The target is a bacterial BrnT family toxin.

Target sequence: MLLFEWDPNKAKENLEIHGVSFDEASSAFRDTLSLAIYDPLHSEEEDRFVLIGNSHKDRLLVVVHTERGDNVRLISARKASKKERKQYEENAKRSGHA

Starting nanobody, numbered sequentially rather than by an antibody scheme: QLQLVESGGGLVQAGGSLRLSCTASGRWDKMGWFRQGPGKEREFVALIKRILGITYYADSVKGRFTISRDNAKNTLYLQMNSLKSEDTAVYYCAAIPIGPDFALAEYYWGKGTRVTVSS

The two are predicted to dock like this:
Amino acid sequence: MLLFEWDPNKAKENLEIHGVSFDEASSAFRDTLSLAIYDPLHSEEEDRFVLIGNSHKDRLLVVVHTERGDNVRLISARKASKKERKQYEENAKRSGHA
Amino acid sequence: QLQLVESGGGLVQAGGSLRLSCTASGRWDKMGWFRQGPGKEREFVALIKRILGITYYADSVKGRFTISRDNAKNTLYLQMNSLKSEDTAVYYCAAIPIGPDFALAEYYWGKGTRVTVSS
């Protein structure tokens, strides 16, 4: 499952508003220390997930996505807040494999 | 909450092979194996991320161990080939569940399965 998809108009809007391309956002999924949660408040028709992970440009991103079969559909992406970075770093210390 | 049941441990000769299995009761973000040898700290062995199926291995097992999964059975496998005496350890299945809050993203552990490699 290596297929990412997205609405091209949402991707353009996301880049303009947040400075994050969806190509960069997809790279955050390869971060071994990334974390994911589900969002029950936004999962009425399909499960919605939030991933926090480092991109290939060494930026910590928060990526909202859904999953459709073997595909990952990107919805939005932004840089992590200070609080989110702290949680990511704390988790890496507790659950890191080195 | 998340339950992990390992199997497949046992006694094996050096150079032999063994396959461990771990079945999870729920959805997970990351899942893998750690091991604890006699008188040693628990150490990382192998990990797979649910999304994209990306795998990671400790240097000491690269090329000998292979992690894989069966999503239909919610089961993770560790194929251990070319076993050495230093692979003797209790092997623990570990998983981080997918939940509603990043603060709760932590490893849950199985009871462990013993692997003994004799020379």

All structures and binding effects here are model predictions, and experiments might show something different.

The first variant changes binder Arg50 to Trp, Gly99 to Ser and Phe102 to Ile, and it scores far below the starting design. Originally, Arg50 forms a salt bridge with target Glu67, Gly99 shares a backbone hydrogen bond with target Tyr38, and Phe102 lies against target Leu35, Ala36, Ile37, Val50 and Ile52. The variant cannot be placed reliably on the target. Losing the charge pair and shrinking a well-packed side chain are both plausible causes, but their effects cannot be separated.

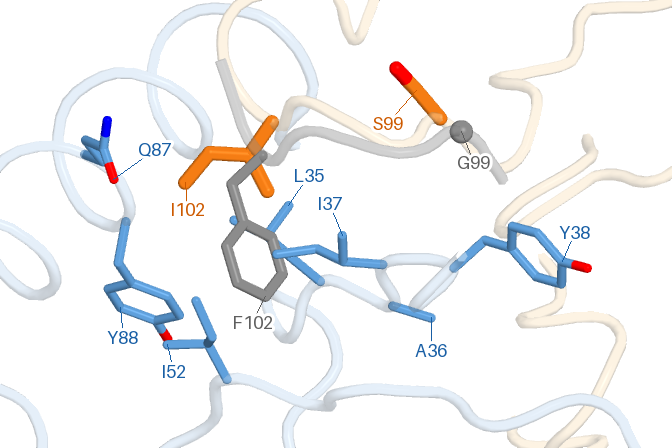
Binder Phe102 to Ile and Gly99 to Ser near target Leu35, Ile37, Tyr38 and Ile52, with old side chains gray, new ones orange and target residues blue. These views use one predicted model apiece and draw its polar contacts as dashes; the description keeps to bonds found in a majority of the models.

Changing binder Lys30 to Ile has a neutral predicted effect. The lysine donates hydrogen bonds to the backbone of target Thr32 and Ser34, whereas isoleucine only grazes Ser34. Other contacts may compensate, including new hydrogen bonds from binder Lys49 to the backbone of target Ser34 and between the backbone of binder Ala105 and target Arg94. The starting design remains the running best.

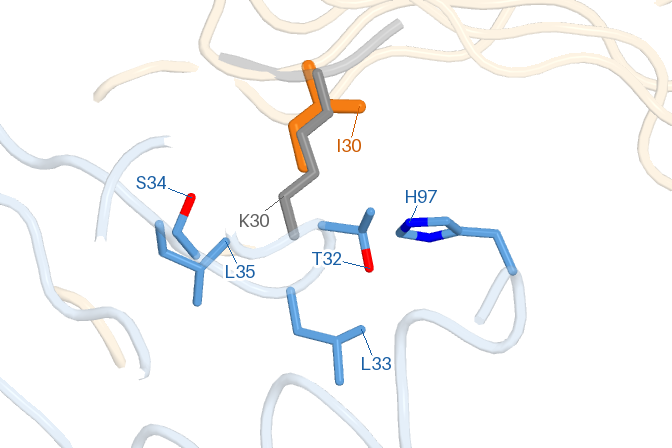
Binder Lys30 to Ile beside target Thr32, Leu33, Ser34 and Leu35.

With binder Leu52 to Met, Gly99 to Trp and Tyr107 to Gln together, the predicted effect is strongly negative. In the running best, Leu52 rests on target Leu2, Phe4 and Arg30, Gly99 pairs with the backbone of target Tyr38, and Tyr107 meets target Ser95. No dependable complex emerges for the variant, so there are no new contacts to show which substitution does the harm.

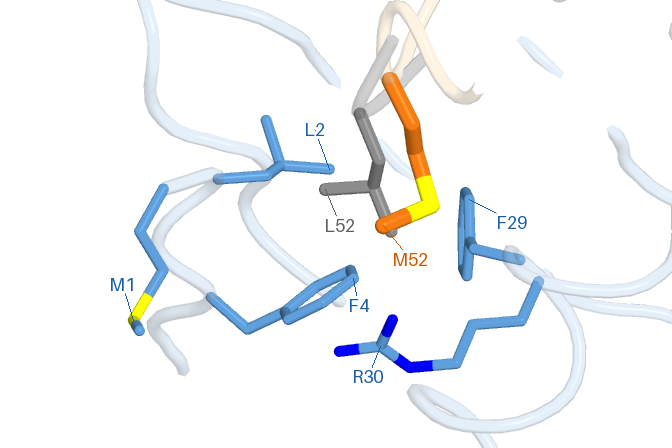
Binder Leu52 to Met among target Leu2, Phe4, Phe29 and Arg30.

A variant with only binder Glu106 to Trp scores below the running best. The glutamate sits at the fringe of target Asn91 and Arg94. Tryptophan settles against Ser95 of the same target helix, but binder Tyr107 loses its own contact there. Binder Phe102 also loses target Val50, and binder Lys30 its bond to target Thr32. Despite some gains elsewhere, the large ring seems to make its contact at the expense of existing ones.

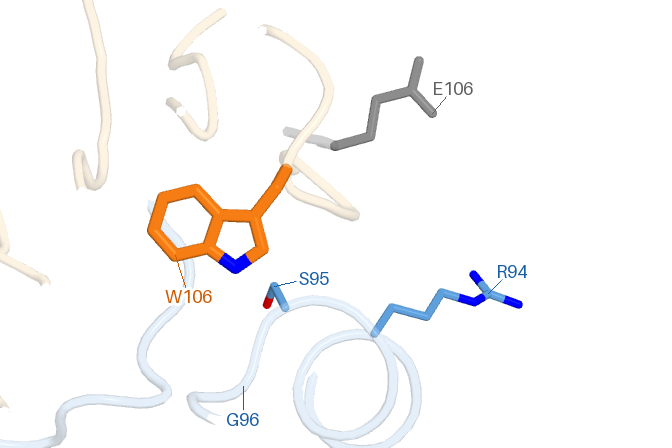
Binder Glu106 to Trp near target Arg94, Ser95 and Gly96, with the old binder laid onto the new pose.

Binder Ala103 to Ser scores about level with the running best and is not kept. Both small side chains only brush target Gln87 and Arg94, and the added hydroxyl finds no hydrogen-bond partner on the target.

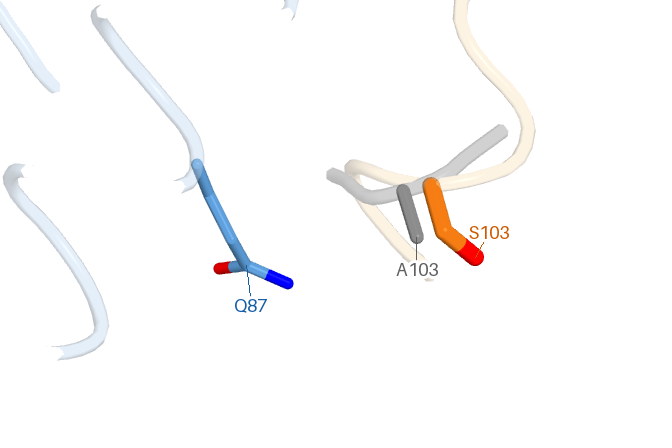
Binder Ala103 to Ser next to target Gln87.

For binder Gly99 to Val, the predicted effect is negligible, and glycine stays. The hydrogen bond to target Tyr38 survives, which makes sense for a bond joining two backbones. A few surrounding contacts shift, but the position evidently has room for a side chain.

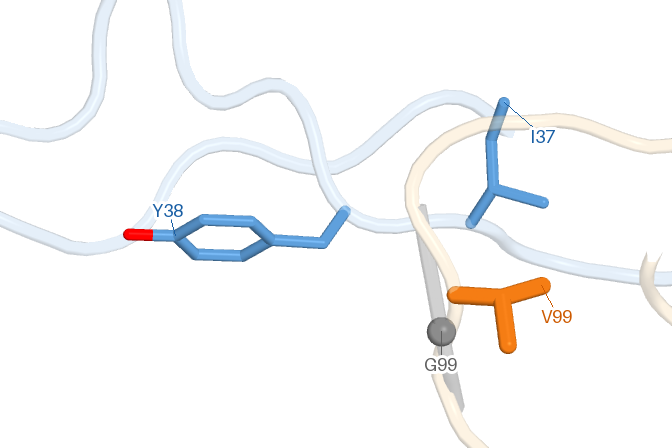
Binder Gly99 to Val alongside target Ile37 and Tyr38.

The next variant takes binder Ile54 to Trp and scores on a par with the running best. Isoleucine contacts target Arg30, while the broader indole also reaches target Phe4 and Phe29. Covering more of this hydrophobic surface brings no clear predicted benefit, and the substitution is dropped.

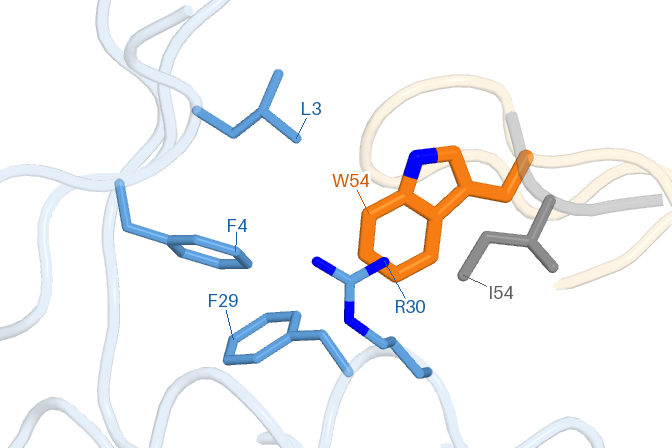
Binder Ile54 to Trp near target Leu3, Phe4, Phe29 and Arg30.

Combining binder Leu52 to Arg, Tyr56 to Phe and Tyr107 to Arg has a large negative predicted effect. The model finds no convincing binding arrangement. Phenylalanine lacks the hydroxyl that lets Tyr56 bond to the backbone of target Arg30. One arginine puts a charge where leucine met target Leu2, Phe4 and the positive Arg30, and the other replaces the ring on target Ser95. Any of these could contribute.

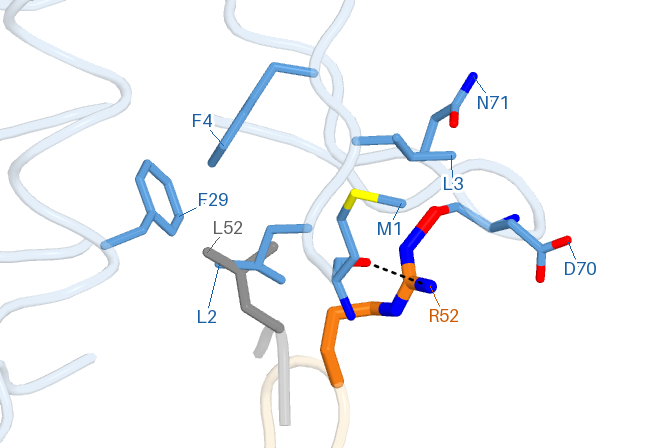
Binder Leu52 to Arg near target Leu2, Phe4, Phe29 and Asp70.

On its own, binder Tyr107 to Asn scores below the running best. Tyrosine leans on target Ser95, whereas the shorter asparagine hardly reaches target Arg94 and Ser95. With no other contact changes, this suggests that the ring's packing against the helix is useful.

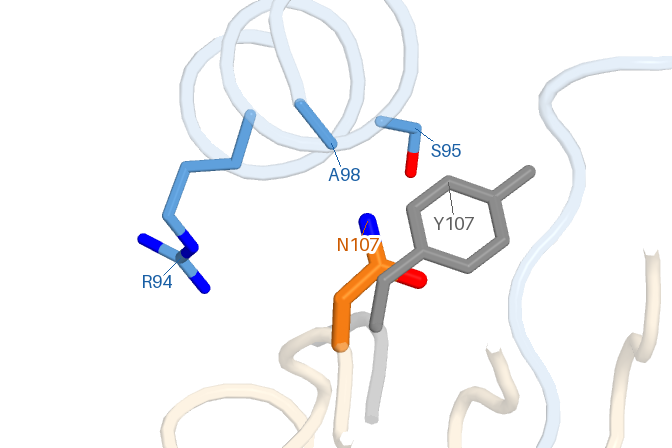
Binder Tyr107 to Asn beside target Arg94, Ser95 and Ala98.

Binder Pro100 to Tyr has a positive predicted effect, and this variant becomes the running best. Both residues lie against target Tyr38, but tyrosine offers a broad aromatic face that may suit that ring better. Binder Asp29 and Ala105 also gain contact with target Leu35, and the Ala105 backbone bonds to target Arg94, so part of the benefit may be indirect.

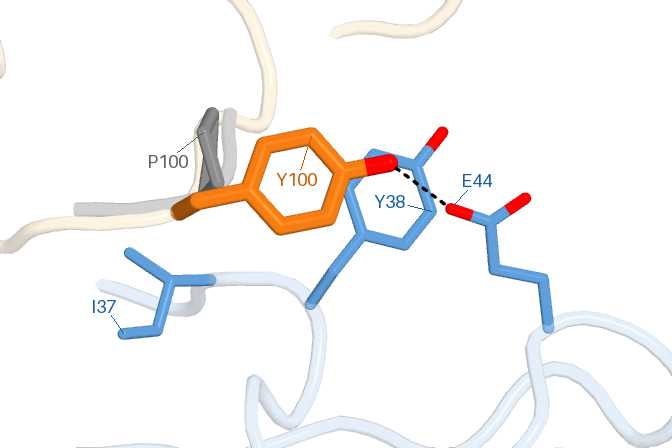
Binder Pro100 to Tyr near target Ile37, Tyr38 and Glu44.

With Tyr100 in place, binder Ile98 to Leu scores much the same as the running best and is not adopted. Leucine keeps the contacts with target Ile37, Tyr38 and Phe49 and adds target Ala36. This strand surface appears to accept either aliphatic shape.

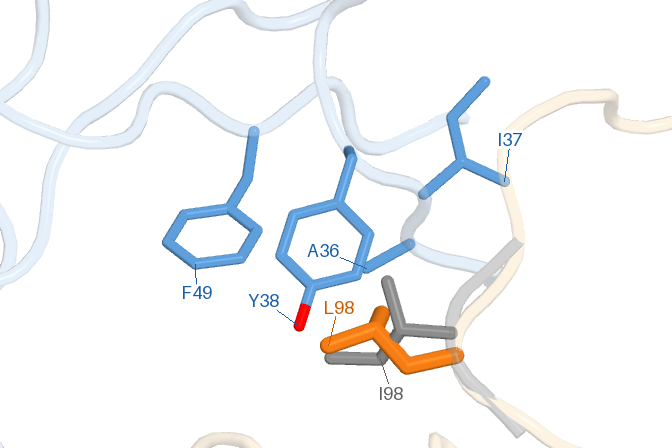
Binder Ile98 to Leu against target Ala36, Ile37, Tyr38 and Phe49.

A variant carrying binder Asp29 to Leu, Ile54 to Glu and Tyr107 to Thr scores far below the running best. Its position on the target is uncertain, so only the old contacts offer clues. Asp29 hydrogen-bonds to the backbone of target Ala36, which a leucine side chain cannot do. Tyr107 covers target Ser95 and His97, and shortening it has already proved unfavorable. Glu54 also introduces a charge at a previously hydrophobic position.

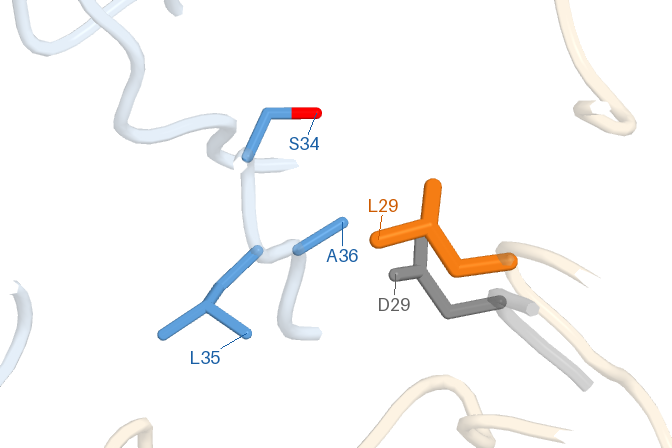
Binder Asp29 to Leu beside target Ser34, Leu35 and Ala36.

For binder Arg27 to Trp, Phe102 to Gln and Ala103 to Tyr, the predicted effect is negative. Two marginal positions gain contacts: Trp27 with target Tyr38, Asp47 and Phe49, and Tyr103 with target Ile37 and Asn91. However, Gln102 gives up the hydrophobic patch that phenylalanine covered and merely skims target Gln87, while binder Asp29 and Lys30 lose hydrogen bonds to the target backbone. The new rings apparently do not repay these losses.

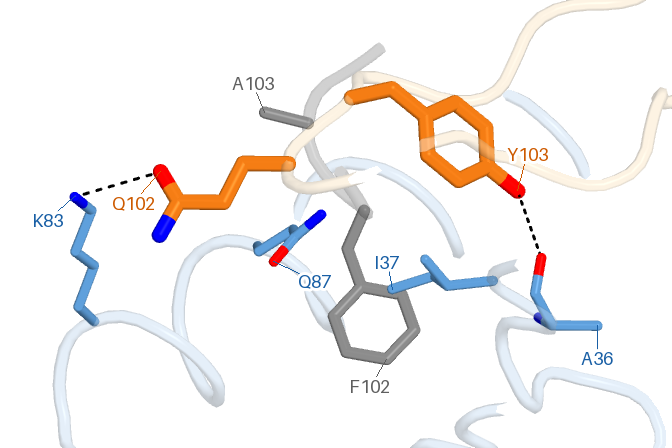
Binder Phe102 to Gln and Ala103 to Tyr near target Ala36, Ile37 and Gln87, with the old binder laid onto the new pose.

Together, binder Lys49 to Asp, Tyr100 to Leu and Phe102 to Gln score far below the running best. No reliable complex is predicted. Lys49 normally bonds to target Ser34 and the backbone of target Asp31, and a short, negative aspartate is probably a poor substitute. The rings facing target Tyr38 and the patch around target Ile37 disappear too, leaving several possible causes.

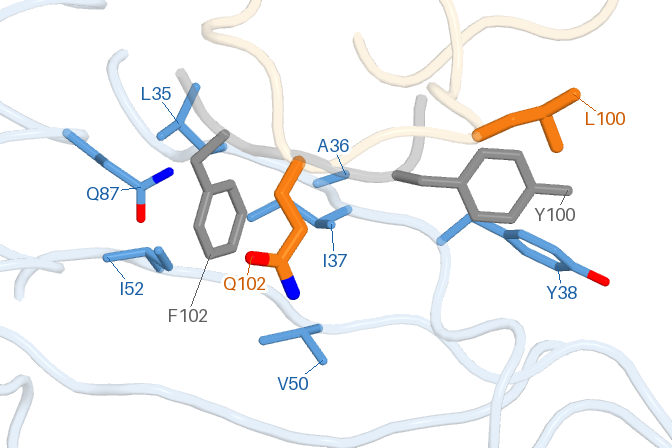
Binder Phe102 to Gln and Tyr100 to Leu near target Leu35, Ile37, Tyr38 and Ile52.

Changing binder Gly99 to Tyr, Asp101 to Ile and Phe102 to Asn gives a sharply negative predicted effect. The model cannot settle on how this variant sits. In the running best, Gly99 meets target Tyr38 through its backbone and Asp101 scarcely contacts target Ile37 and Gln87. Replacing the extensively packed Phe102 with a small amide is therefore the likeliest cause, though it is not isolated.

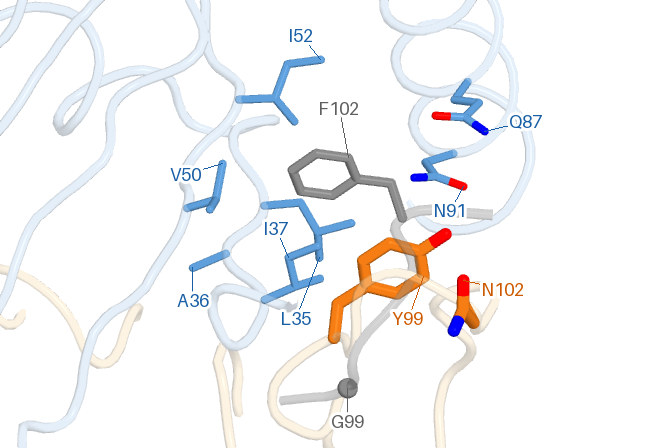
Binder Phe102 to Asn and Gly99 to Tyr near target Leu35, Ile37, Ile52 and Asn91, with the variant laid onto the earlier design's pose.

The variant with binder Lys30 to Arg, Leu52 to Ala and Tyr100 to Gly scores far below the running best. Arg30 still bonds to the target backbone, at Leu33 and Ser34 rather than Thr32 and Ser34, and also reaches target Ser95. Ala52 touches target Leu2 instead of Leu3 and Phe4. Gly100 has no side chain to lay against target Tyr38, which seems the most telling loss, although binder Lys49 and Ile51 also shed contacts.

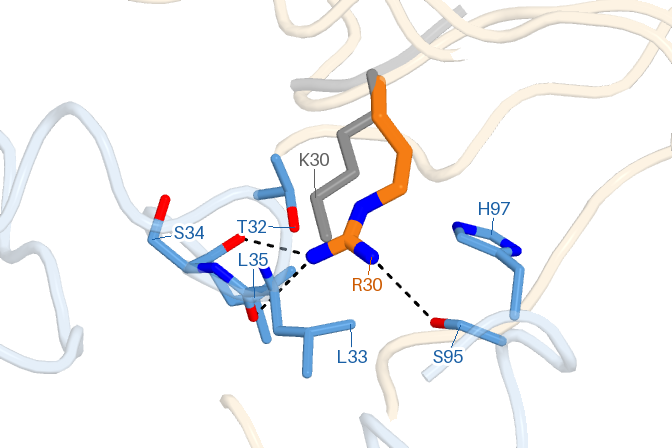
Binder Lys30 to Arg near target Thr32, Leu33, Ser34 and Ser95.

With binder Leu52 to Gly, Asp101 to Ser and Leu104 to His, the predicted effect is positive, and all three enter the running best. Gly52 gives up leucine's packing on target Leu3 and Phe4, Ser101 stays at the edge of target Ile37, and His104 comes just within reach of target Asn91 and Arg94. Binder Ala105 moves its backbone hydrogen bond from target Arg94 to Asn91. These contacts do not clearly explain the gain, but Leu52 is evidently dispensable here.

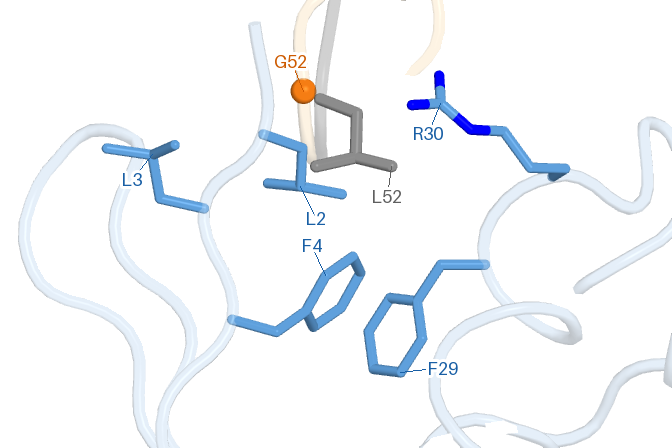
Binder Leu52 to Gly near target Leu2, Leu3, Phe4 and Phe29.

Next come binder Ile96 to Arg, Ile98 to Leu and Gly99 to Tyr, a variant that scores above the running best and replaces it. Where Ile96 hardly met the target, Arg96 lies along target Leu35 and hydrogen-bonds to target Asn91 and the backbone of Ala36. Its long aliphatic stem and polar tip suit such a mixed surface. Leu98 again adds target Ala36, and Tyr99 keeps the backbone bond to target Tyr38. Since Leu98 alone was neutral earlier, arginine is a plausible contributor, but the gain belongs to the combination.

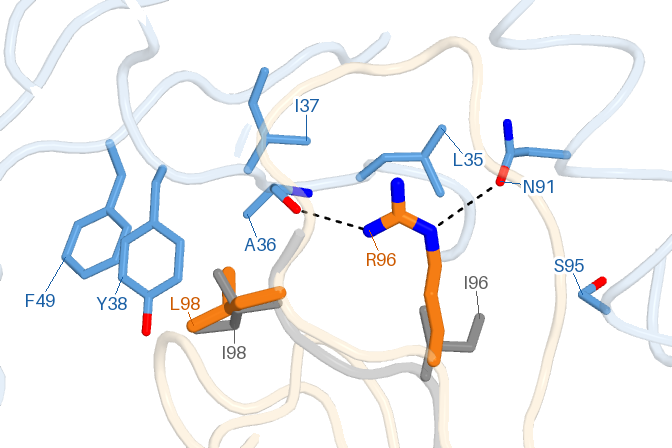
Binder Ile98 to Leu and Ile96 to Arg near target Leu35, Ala36, Tyr38, Phe49 and Asn91.

Binder Lys49 to Leu, Tyr100 to Ile and Glu106 to Tyr have a strongly negative predicted effect together. No trustworthy placement results. Leucine cannot reproduce the lysine's hydrogen bonds to target Ser34 and the backbone of Phe29 and Asp31, and isoleucine removes the ring lying on target Tyr38 and Ser43. Tyr106 adds bulk near target Arg94, at a position where tryptophan was unfavorable. Each may play a part.

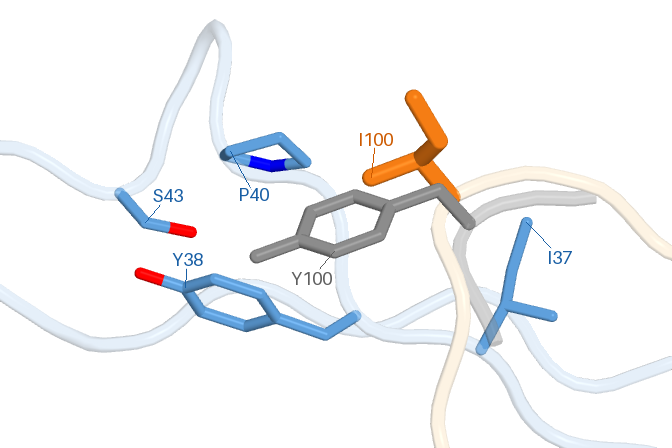
Binder Tyr100 to Ile near target Ile37, Tyr38, Pro40 and Ser43.

The overall best design carries Leu52 to Gly, Ile96 to Arg, Ile98 to Leu, Gly99 to Tyr, Pro100 to Tyr, Asp101 to Ser and Leu104 to His. It scores far above the starting design, and its interface is predicted with confidence.

Final sequence: QLQLVESGGGLVQAGGSLRLSCTASGRWDKMGWFRQGPGKEREFVALIKRIGGITYYADSVKGRFTISRDNAKNTLYLQMNSLKSEDTAVYYCAARPLYYSFAHAEYYWGKGTRVTVSS

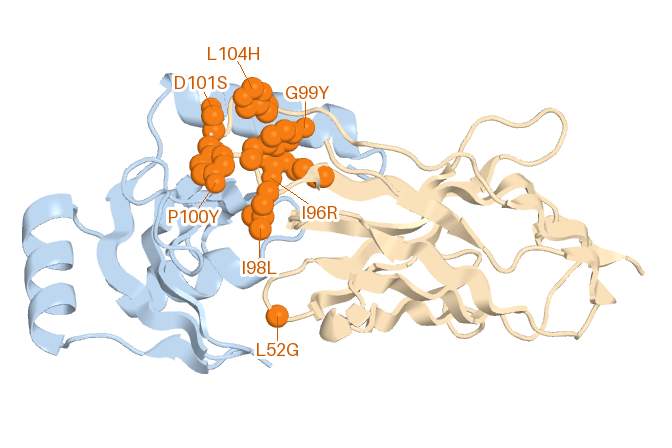
The whole final complex, with the target pale blue, the binder pale orange and the side chains that differ from the start as orange spheres.

The predictions favor a binder that covers the target strand from Leu35 to Tyr38 and its hydrophobic neighbors. That means phenylalanine at binder position 102, leucine or isoleucine at 98, and tyrosine at 100, the only substitution to improve the design by itself. Position 99 contributes through its backbone, which keeps its bond with glycine, valine or tyrosine. Binder Arg96, favored as part of a combination, links this strand to the target helix at Asn91, while binder Tyr107 rests on target Ser95.

Around that core, the favored design keeps polar side chains at binder Asp29, Lys30 and Lys49 to bond with the target backbone, although Lys30 is replaceable. It also keeps binder Arg50 paired with target Glu67 and the hydrophobic binder Ile51 against target Phe29.

The predictions disfavor a short polar residue at binder position 107 and a bulky ring at 106. Every variant that replaces binder Phe102, Tyr100 or Lys49 also fares worse, though always alongside other substitutions. Extra bulk at binder position 54 earns nothing clear, and position 52 can do without a side chain, so the predictions favor preserving the strand contacts over adding packing near the target's N-terminus.